# Shaping a nanobody against a GAF domain

A glutamate sits among the hydrophobic side chains of a helix, beside a few strand and loop residues. This is the site on our target, a GAF domain-containing protein from Pseudomonadota. Every structure and binding outcome here is computed, and none is measured.

Target sequence: MSQKSGAKFYVSDNSDDCESVAAQAWSSNQAIIVDNLPLINANQKRSRDISTYATKTYCAKEMVEKYVNDSRPLPRSIAAIPVMVKGEIWGVVVLDSRSPNGVTSESVIHYELTVALIGQLLEKAK

Starting nanobody: QVQLVESGGGLVQVGGSLRLSCVVSGSVPIINIMGWYRQAPGKRREMVADIGFYGVTAYAGSVKGRFTISRDNAKKTSYLQMNNVKPEDTGVYYCRLYGLEDYWGQGTQVTVSS

Numbering is sequential along each chain and follows no antibody scheme. Edits are always to the binder, and each step is compared with the parent sequence, the best design so far. The starting nanobody is the parent until a step replaces it.

## Step 1

Briefly: Tyr54→His/Tyr59→Val and binding?

Prediction: The pair impairs it. In the parent, CDR2's Tyr54 rests on target Pro82, Met84 and Glu112, while Tyr59 only grazes Glu106. The variant has no reliable pose. A smaller, more polar ring may cover that patch poorly, though either edit could be responsible.

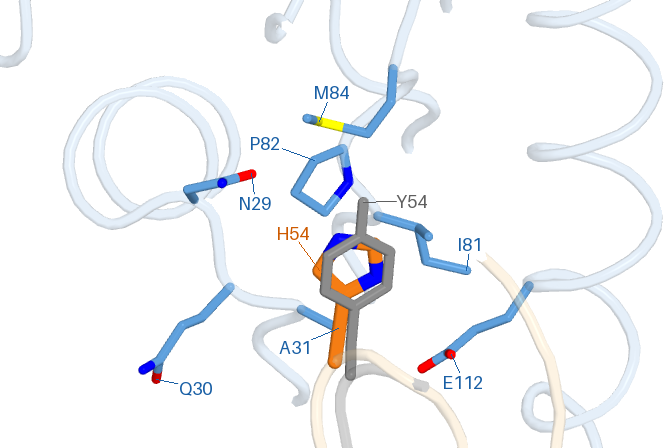
Tyr54→His near target Pro82, Met84 and Glu112, with the old side chain gray, the new one orange and target residues blue. Only one of the repeated predictions is pictured each time, with dashes for its possible hydrogen bonds; the discussion ignores those that don't recur across predictions.

## Step 2

Is the Ala58→His variant predicted to be the better binder?

Prediction: No, it is predicted worse. Ala58 in CDR2 lies against target Glu106, and with histidine the binder's placement becomes uncertain. There may be too little room for a ring.

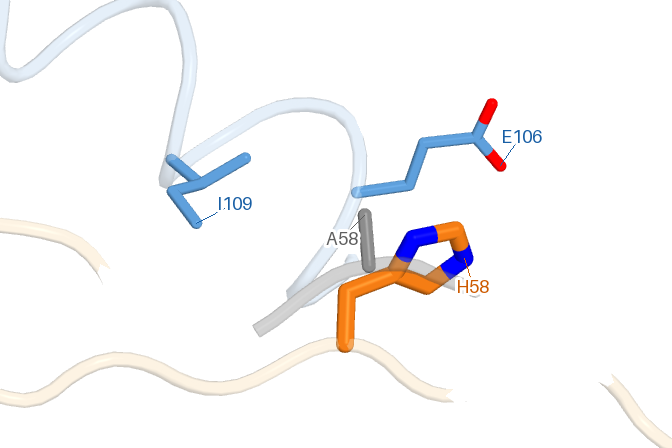
Ala58→His near target Glu106 and Ile109.

## Step 3

What does Ile30→Ser/Glu101→Asp do to the modelled strength of the complex?

Prediction: Nothing notable. Neither position, in CDR1 and CDR3 respectively, keeps a steady hold on the target before or after, which probably explains the tolerance.

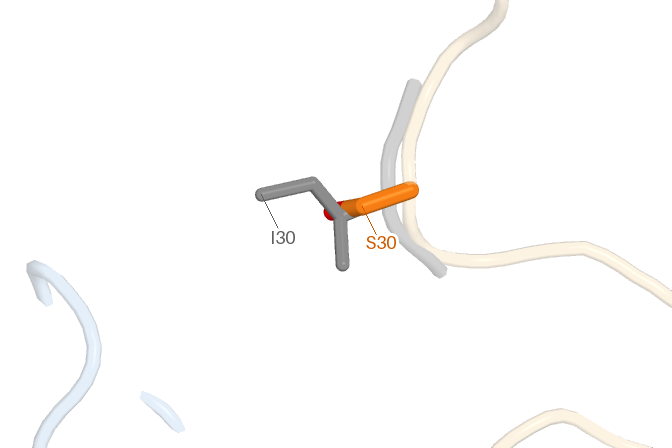
Ile30→Ser, with no target residue close enough to draw.

## Step 4

If the Ala58→Asn/Glu101→Asp variant were made, would it be expected to lose grip?

Prediction: Yes, its grip would loosen, and no dependable pose emerges. Since Asp101 was tolerated in step 3, suspicion falls on asparagine crowding target Glu106, but it is not tested alone.

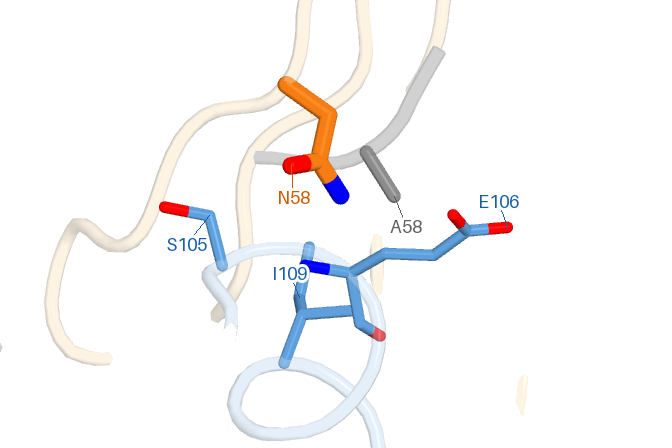
Ala58→Asn near target Ser105, Glu106 and Ile109.

## Step 5

Would you expect Tyr54→Lys/Ala58→Lys to destabilise the complex?

Prediction: Yes, it is likely destabilised, with no trustworthy pose. Lysines might seem natural partners for target Glu112 and Glu106, but any attraction may be outweighed by losing a packed ring and lengthening a small side chain.

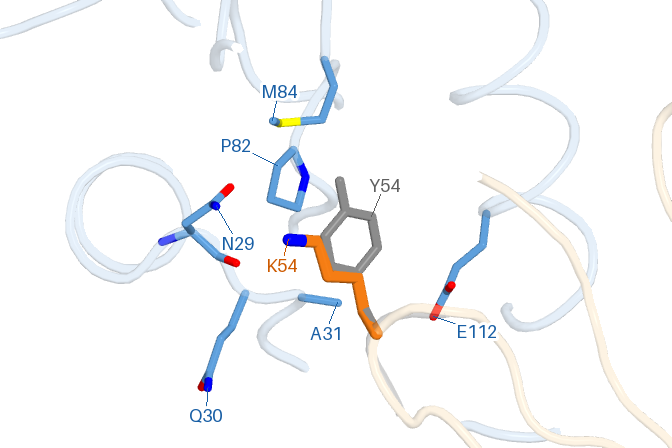
Tyr54→Lys, laid onto the parent's pose, near target Pro82, Met84 and Glu112.

## Step 6

How does Ile31→Leu/Phe53→Arg affect predicted affinity?

Prediction: There is no discernible effect, so the parent stays. In CDR1, Leu31 keeps the contact with target Ala116 and adds Leu117, while binder Ile30 reaches Gln120. Arg53 preserves the backbone hydrogen bond to target Glu112, a bond that plausibly depends little on the side chain.

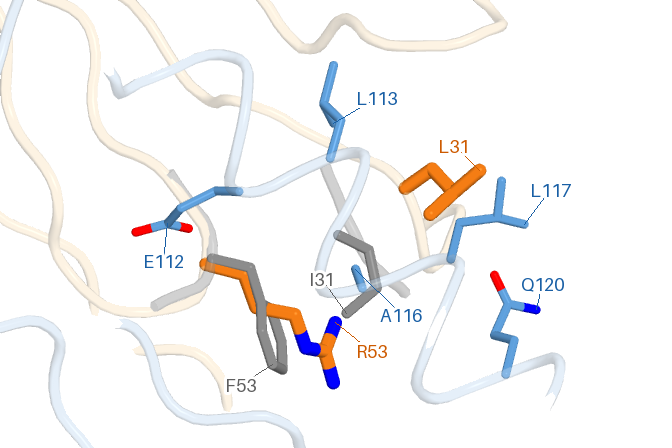
Ile31→Leu/Phe53→Arg, with the old binder laid onto the new pose, near target Glu112, Ala116 and Leu117.

## Step 7

Briefly: Gly52→Leu and binding?

Prediction: The edit impairs it. Gly52 in CDR2 just brushes target Ile109 and Glu112, and the leucine variant cannot be placed with confidence. The loop may need glycine's small size or backbone freedom.

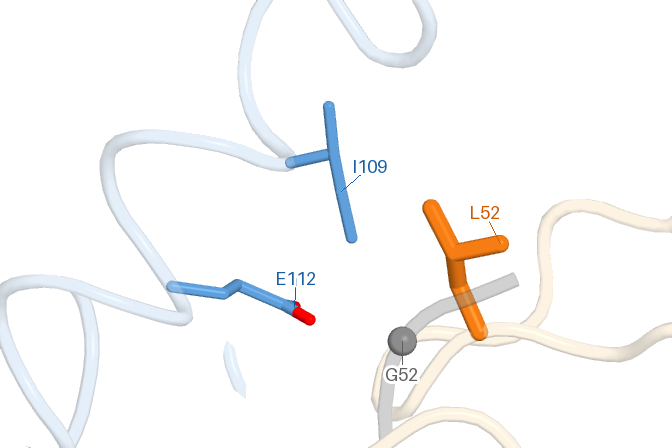
Gly52→Leu near target Ile109 and Glu112.

## Step 8

Is the Ile30→Asp/Ala58→Asn variant predicted to be the better binder?

Prediction: No, it is predicted worse, and its pose is uncertain. Binder Ile30 has no lasting target contact to lose, whereas Ala58 meets Glu106. Asn58, shared with step 4, is the likelier cause.

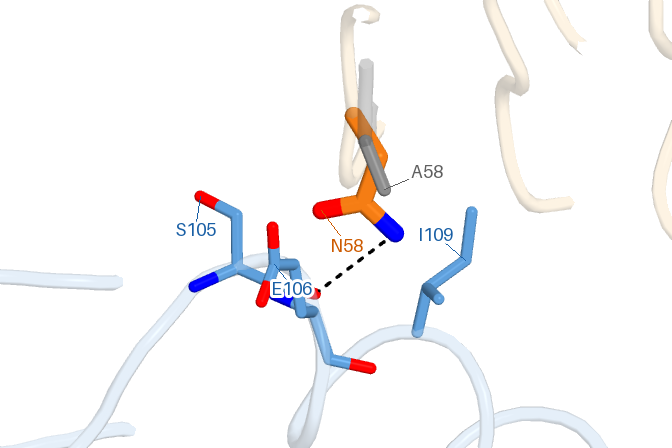
Ala58→Asn beside target Ser105, Glu106 and Ile109.

## Step 9

What does Ile33→Leu/Val56→Thr do to the modelled strength of the complex?

Prediction: Nothing notable, and neither edit is kept. Binder Ile33 in CDR1 touches target Ile109, His110 and Leu113; leucine retains only Leu113. Thr56, similar in shape to valine, stays against target Ile33, Ser105 and Ile109, adds Val108 and still hydrogen-bonds to Glu112. Gains and losses may cancel.

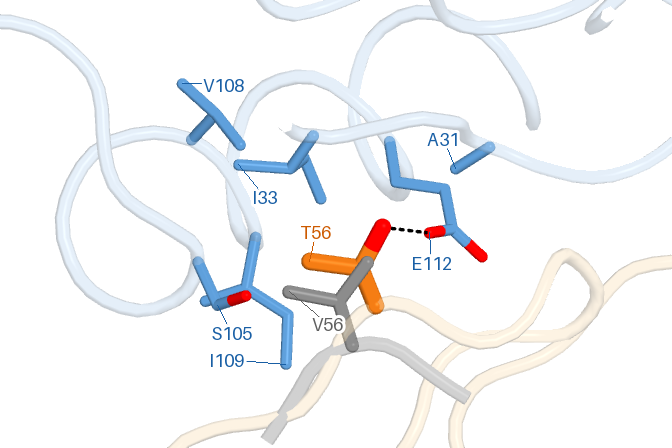
Val56→Thr near target Ile33, Ser105, Val108, Ile109 and Glu112.

## Step 10

If the Ile33→Leu/Tyr54→Asn variant were made, would it be expected to lose grip?

Prediction: Yes, its grip would loosen, with no convincing pose. Leu33 was tolerated alongside Thr56, so the likelier problem is small, polar asparagine leaving target Pro82 and Met84 uncovered.

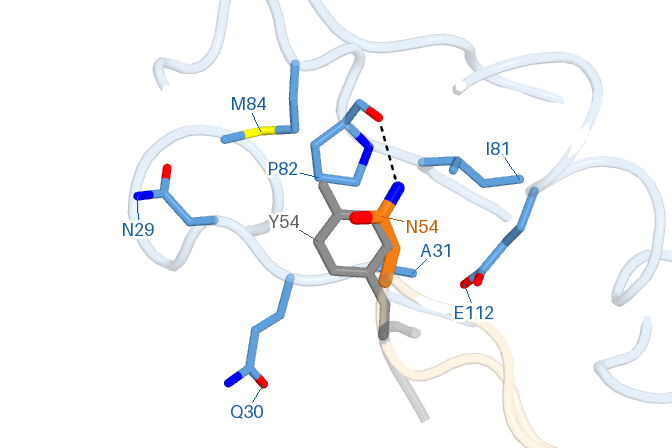
Tyr54→Asn near target Pro82, Met84 and Glu112.

## Step 11

Would you expect Leu100→Ile/Glu101→Asp to destabilise the complex?

Prediction: No, stability likely stays the same, as does the parent. In CDR3, Leu100 skims target Gln120, whereas isoleucine leans on Leu117. Position 101 still has no steady partner. The shifted hydrophobic contact seems to add little.

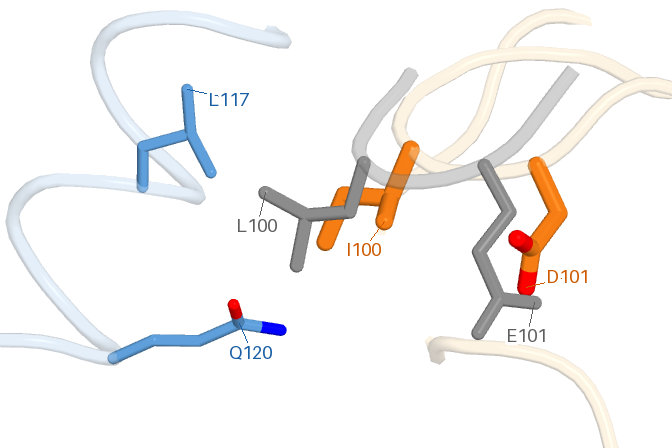
Leu100→Ile/Glu101→Asp near target Leu117 and Gln120.

## Step 12

How does Ile33→Tyr affect predicted affinity?

Prediction: Affinity decreases. Binder Ile33 fits against target Ile109, His110 and Leu113, but the tyrosine variant finds no clear placement. This spot on the helix probably accepts an aliphatic side chain more readily than a long aromatic one.

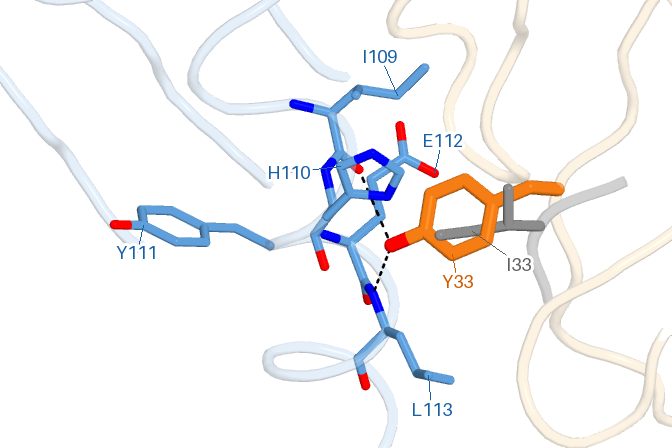
Binder Ile33→Tyr near target Ile109, His110 and Leu113.

## Step 13

Briefly: Phe53→Tyr/Tyr54→Trp and binding?

Prediction: The pair improves it, and this variant becomes the parent sequence. Trp54 keeps tyrosine's contacts with target Pro82, Met84 and Glu112 and extends to the loop residues Asn29, Gln30 and Ala31. Both edited positions retain backbone hydrogen bonds to Glu112, although binder Val56 loses its own. The broader indole ring is a plausible source of the gain, but the edits are not separated.

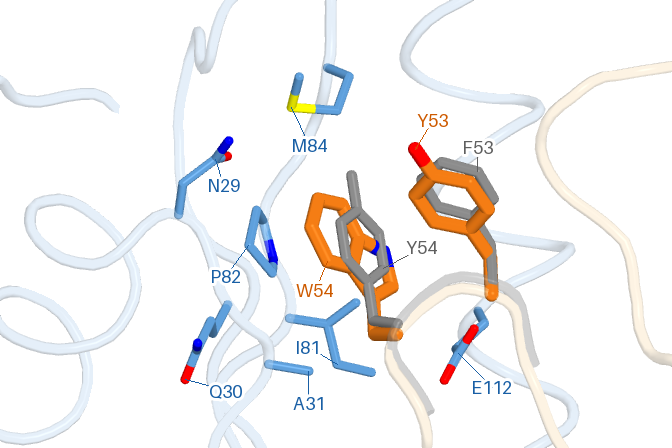
Phe53→Tyr/Tyr54→Trp near target Asn29, Gln30, Ala31, Pro82, Met84 and Glu112.

## Step 14

Is the Tyr53→Phe/Thr57→Phe variant predicted to be the better binder?

Prediction: Yes, it is predicted far better, and both edits are carried forward. Thr57 in CDR2 hardly meets the target, whereas Phe57 lies against Ser105 and forms a backbone hydrogen bond with it. The restored Phe53 keeps its bond to target Glu112 and now touches Met84, as does binder Ile31. Trp54 adds contact with target Ile89 and a backbone-to-backbone hydrogen bond with Ala31. The whole loop seems to seat more snugly, though neither edit can take sole credit.

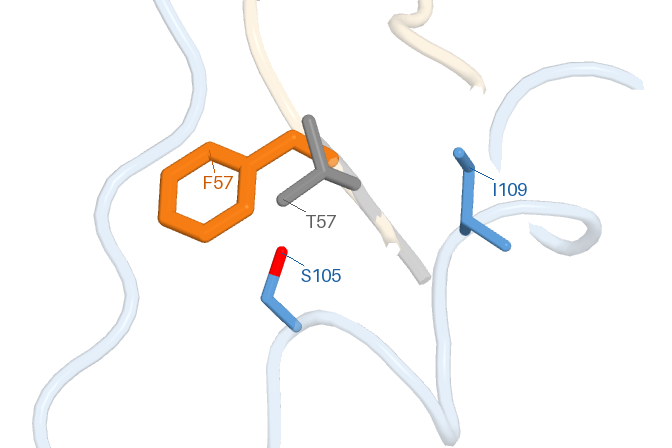
Thr57→Phe near target Ser105 and Ile109.

## Step 15

What does Gly52→Asn do to the modelled strength of the complex?

Prediction: It weakens it greatly. Glycine's light touch on target Ile109 and Glu112 gives way to an unresolved pose. Polar asparagine and nonpolar leucine both fare badly here, which suggests a limit on space or backbone shape.

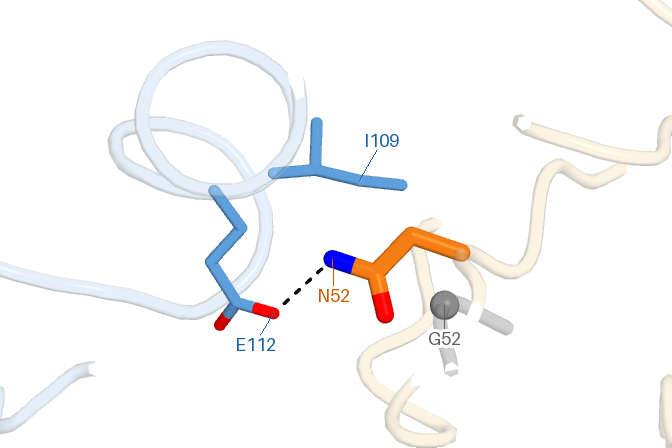
Gly52→Asn near target Ile109 and Glu112.

## Step 16

If the Leu100→Gln variant were made, would it be expected to lose grip?

Prediction: No, its grip would tighten, and it becomes the parent sequence. Leucine merely grazes target Gln120, while glutamine hydrogen-bonds to it. An amide can donate and accept such bonds, which neither leucine's nor isoleucine's side chain can do, and this likely explains the gain.

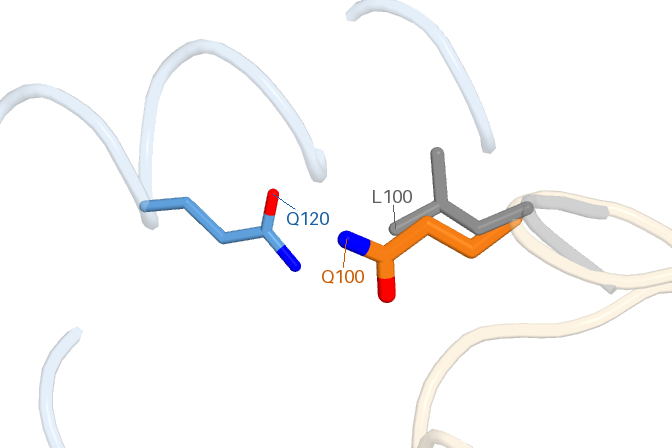
Leu100→Gln near target Gln120.

## Step 17

Would you expect Ile31→Trp to destabilise the complex?

Prediction: Yes, it is likely destabilised. Tryptophan touches target Met84 and Ala116 just as isoleucine does, but its neighbours suffer. Binder Ile30 and Phe53 lose contact with Met84, and Trp54 loses its backbone bond to target Ala31. The bulky ring may push them out of place.

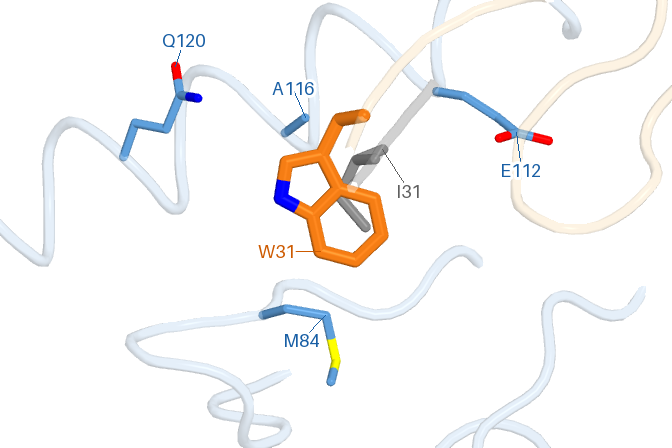
Ile31→Trp near target Met84, Glu112, Ala116 and Gln120.

## The resulting design

The best design overall comes from step 16 and carries Tyr54→Trp/Thr57→Phe/Leu100→Gln. It is predicted to bind far better than the starting nanobody, with a confidently modelled interface.

Final sequence: QVQLVESGGGLVQVGGSLRLSCVVSGSVPIINIMGWYRQAPGKRREMVADIGFWGVFAYAGSVKGRFTISRDNAKKTSYLQMNNVKPEDTGVYYCRLYGQEDYWGQGTQVTVSS

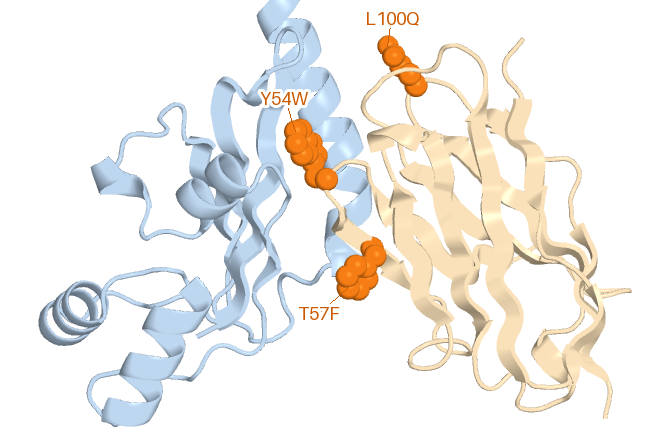
The whole final complex, with the target pale blue, the binder pale orange and side chains that differ from the start as orange spheres.

## What this target wants from a binder

The predictions favor an interface carried by CDR2, with binder positions 53, 54 and 56 making backbone hydrogen bonds to target Glu112. They favor a large aromatic at 54, with tryptophan spanning target Pro82, Met84, Ile89 and the Asn29–Ala31 loop. The best design also has Phe53 against Met84, compact Val56 against Ile109 and Phe57 against Ser105.

Around this core, they favor medium aliphatic side chains at binder 31, facing Met84 and Ala116, and at binder 33, facing Ile109, His110 and Leu113. Polar contacts complete the interface: Gln100 bonds to target Gln120, while the unedited Tyr98 bonds to His110 and framework Lys64 forms a salt bridge with Glu106.

The predictions favor keeping Gly52 and Ala58 small, and avoiding tryptophan at binder 31 or tyrosine at binder 33. Histidine, lysine and asparagine at 54 also look unfavorable, although each is tested only alongside another edit.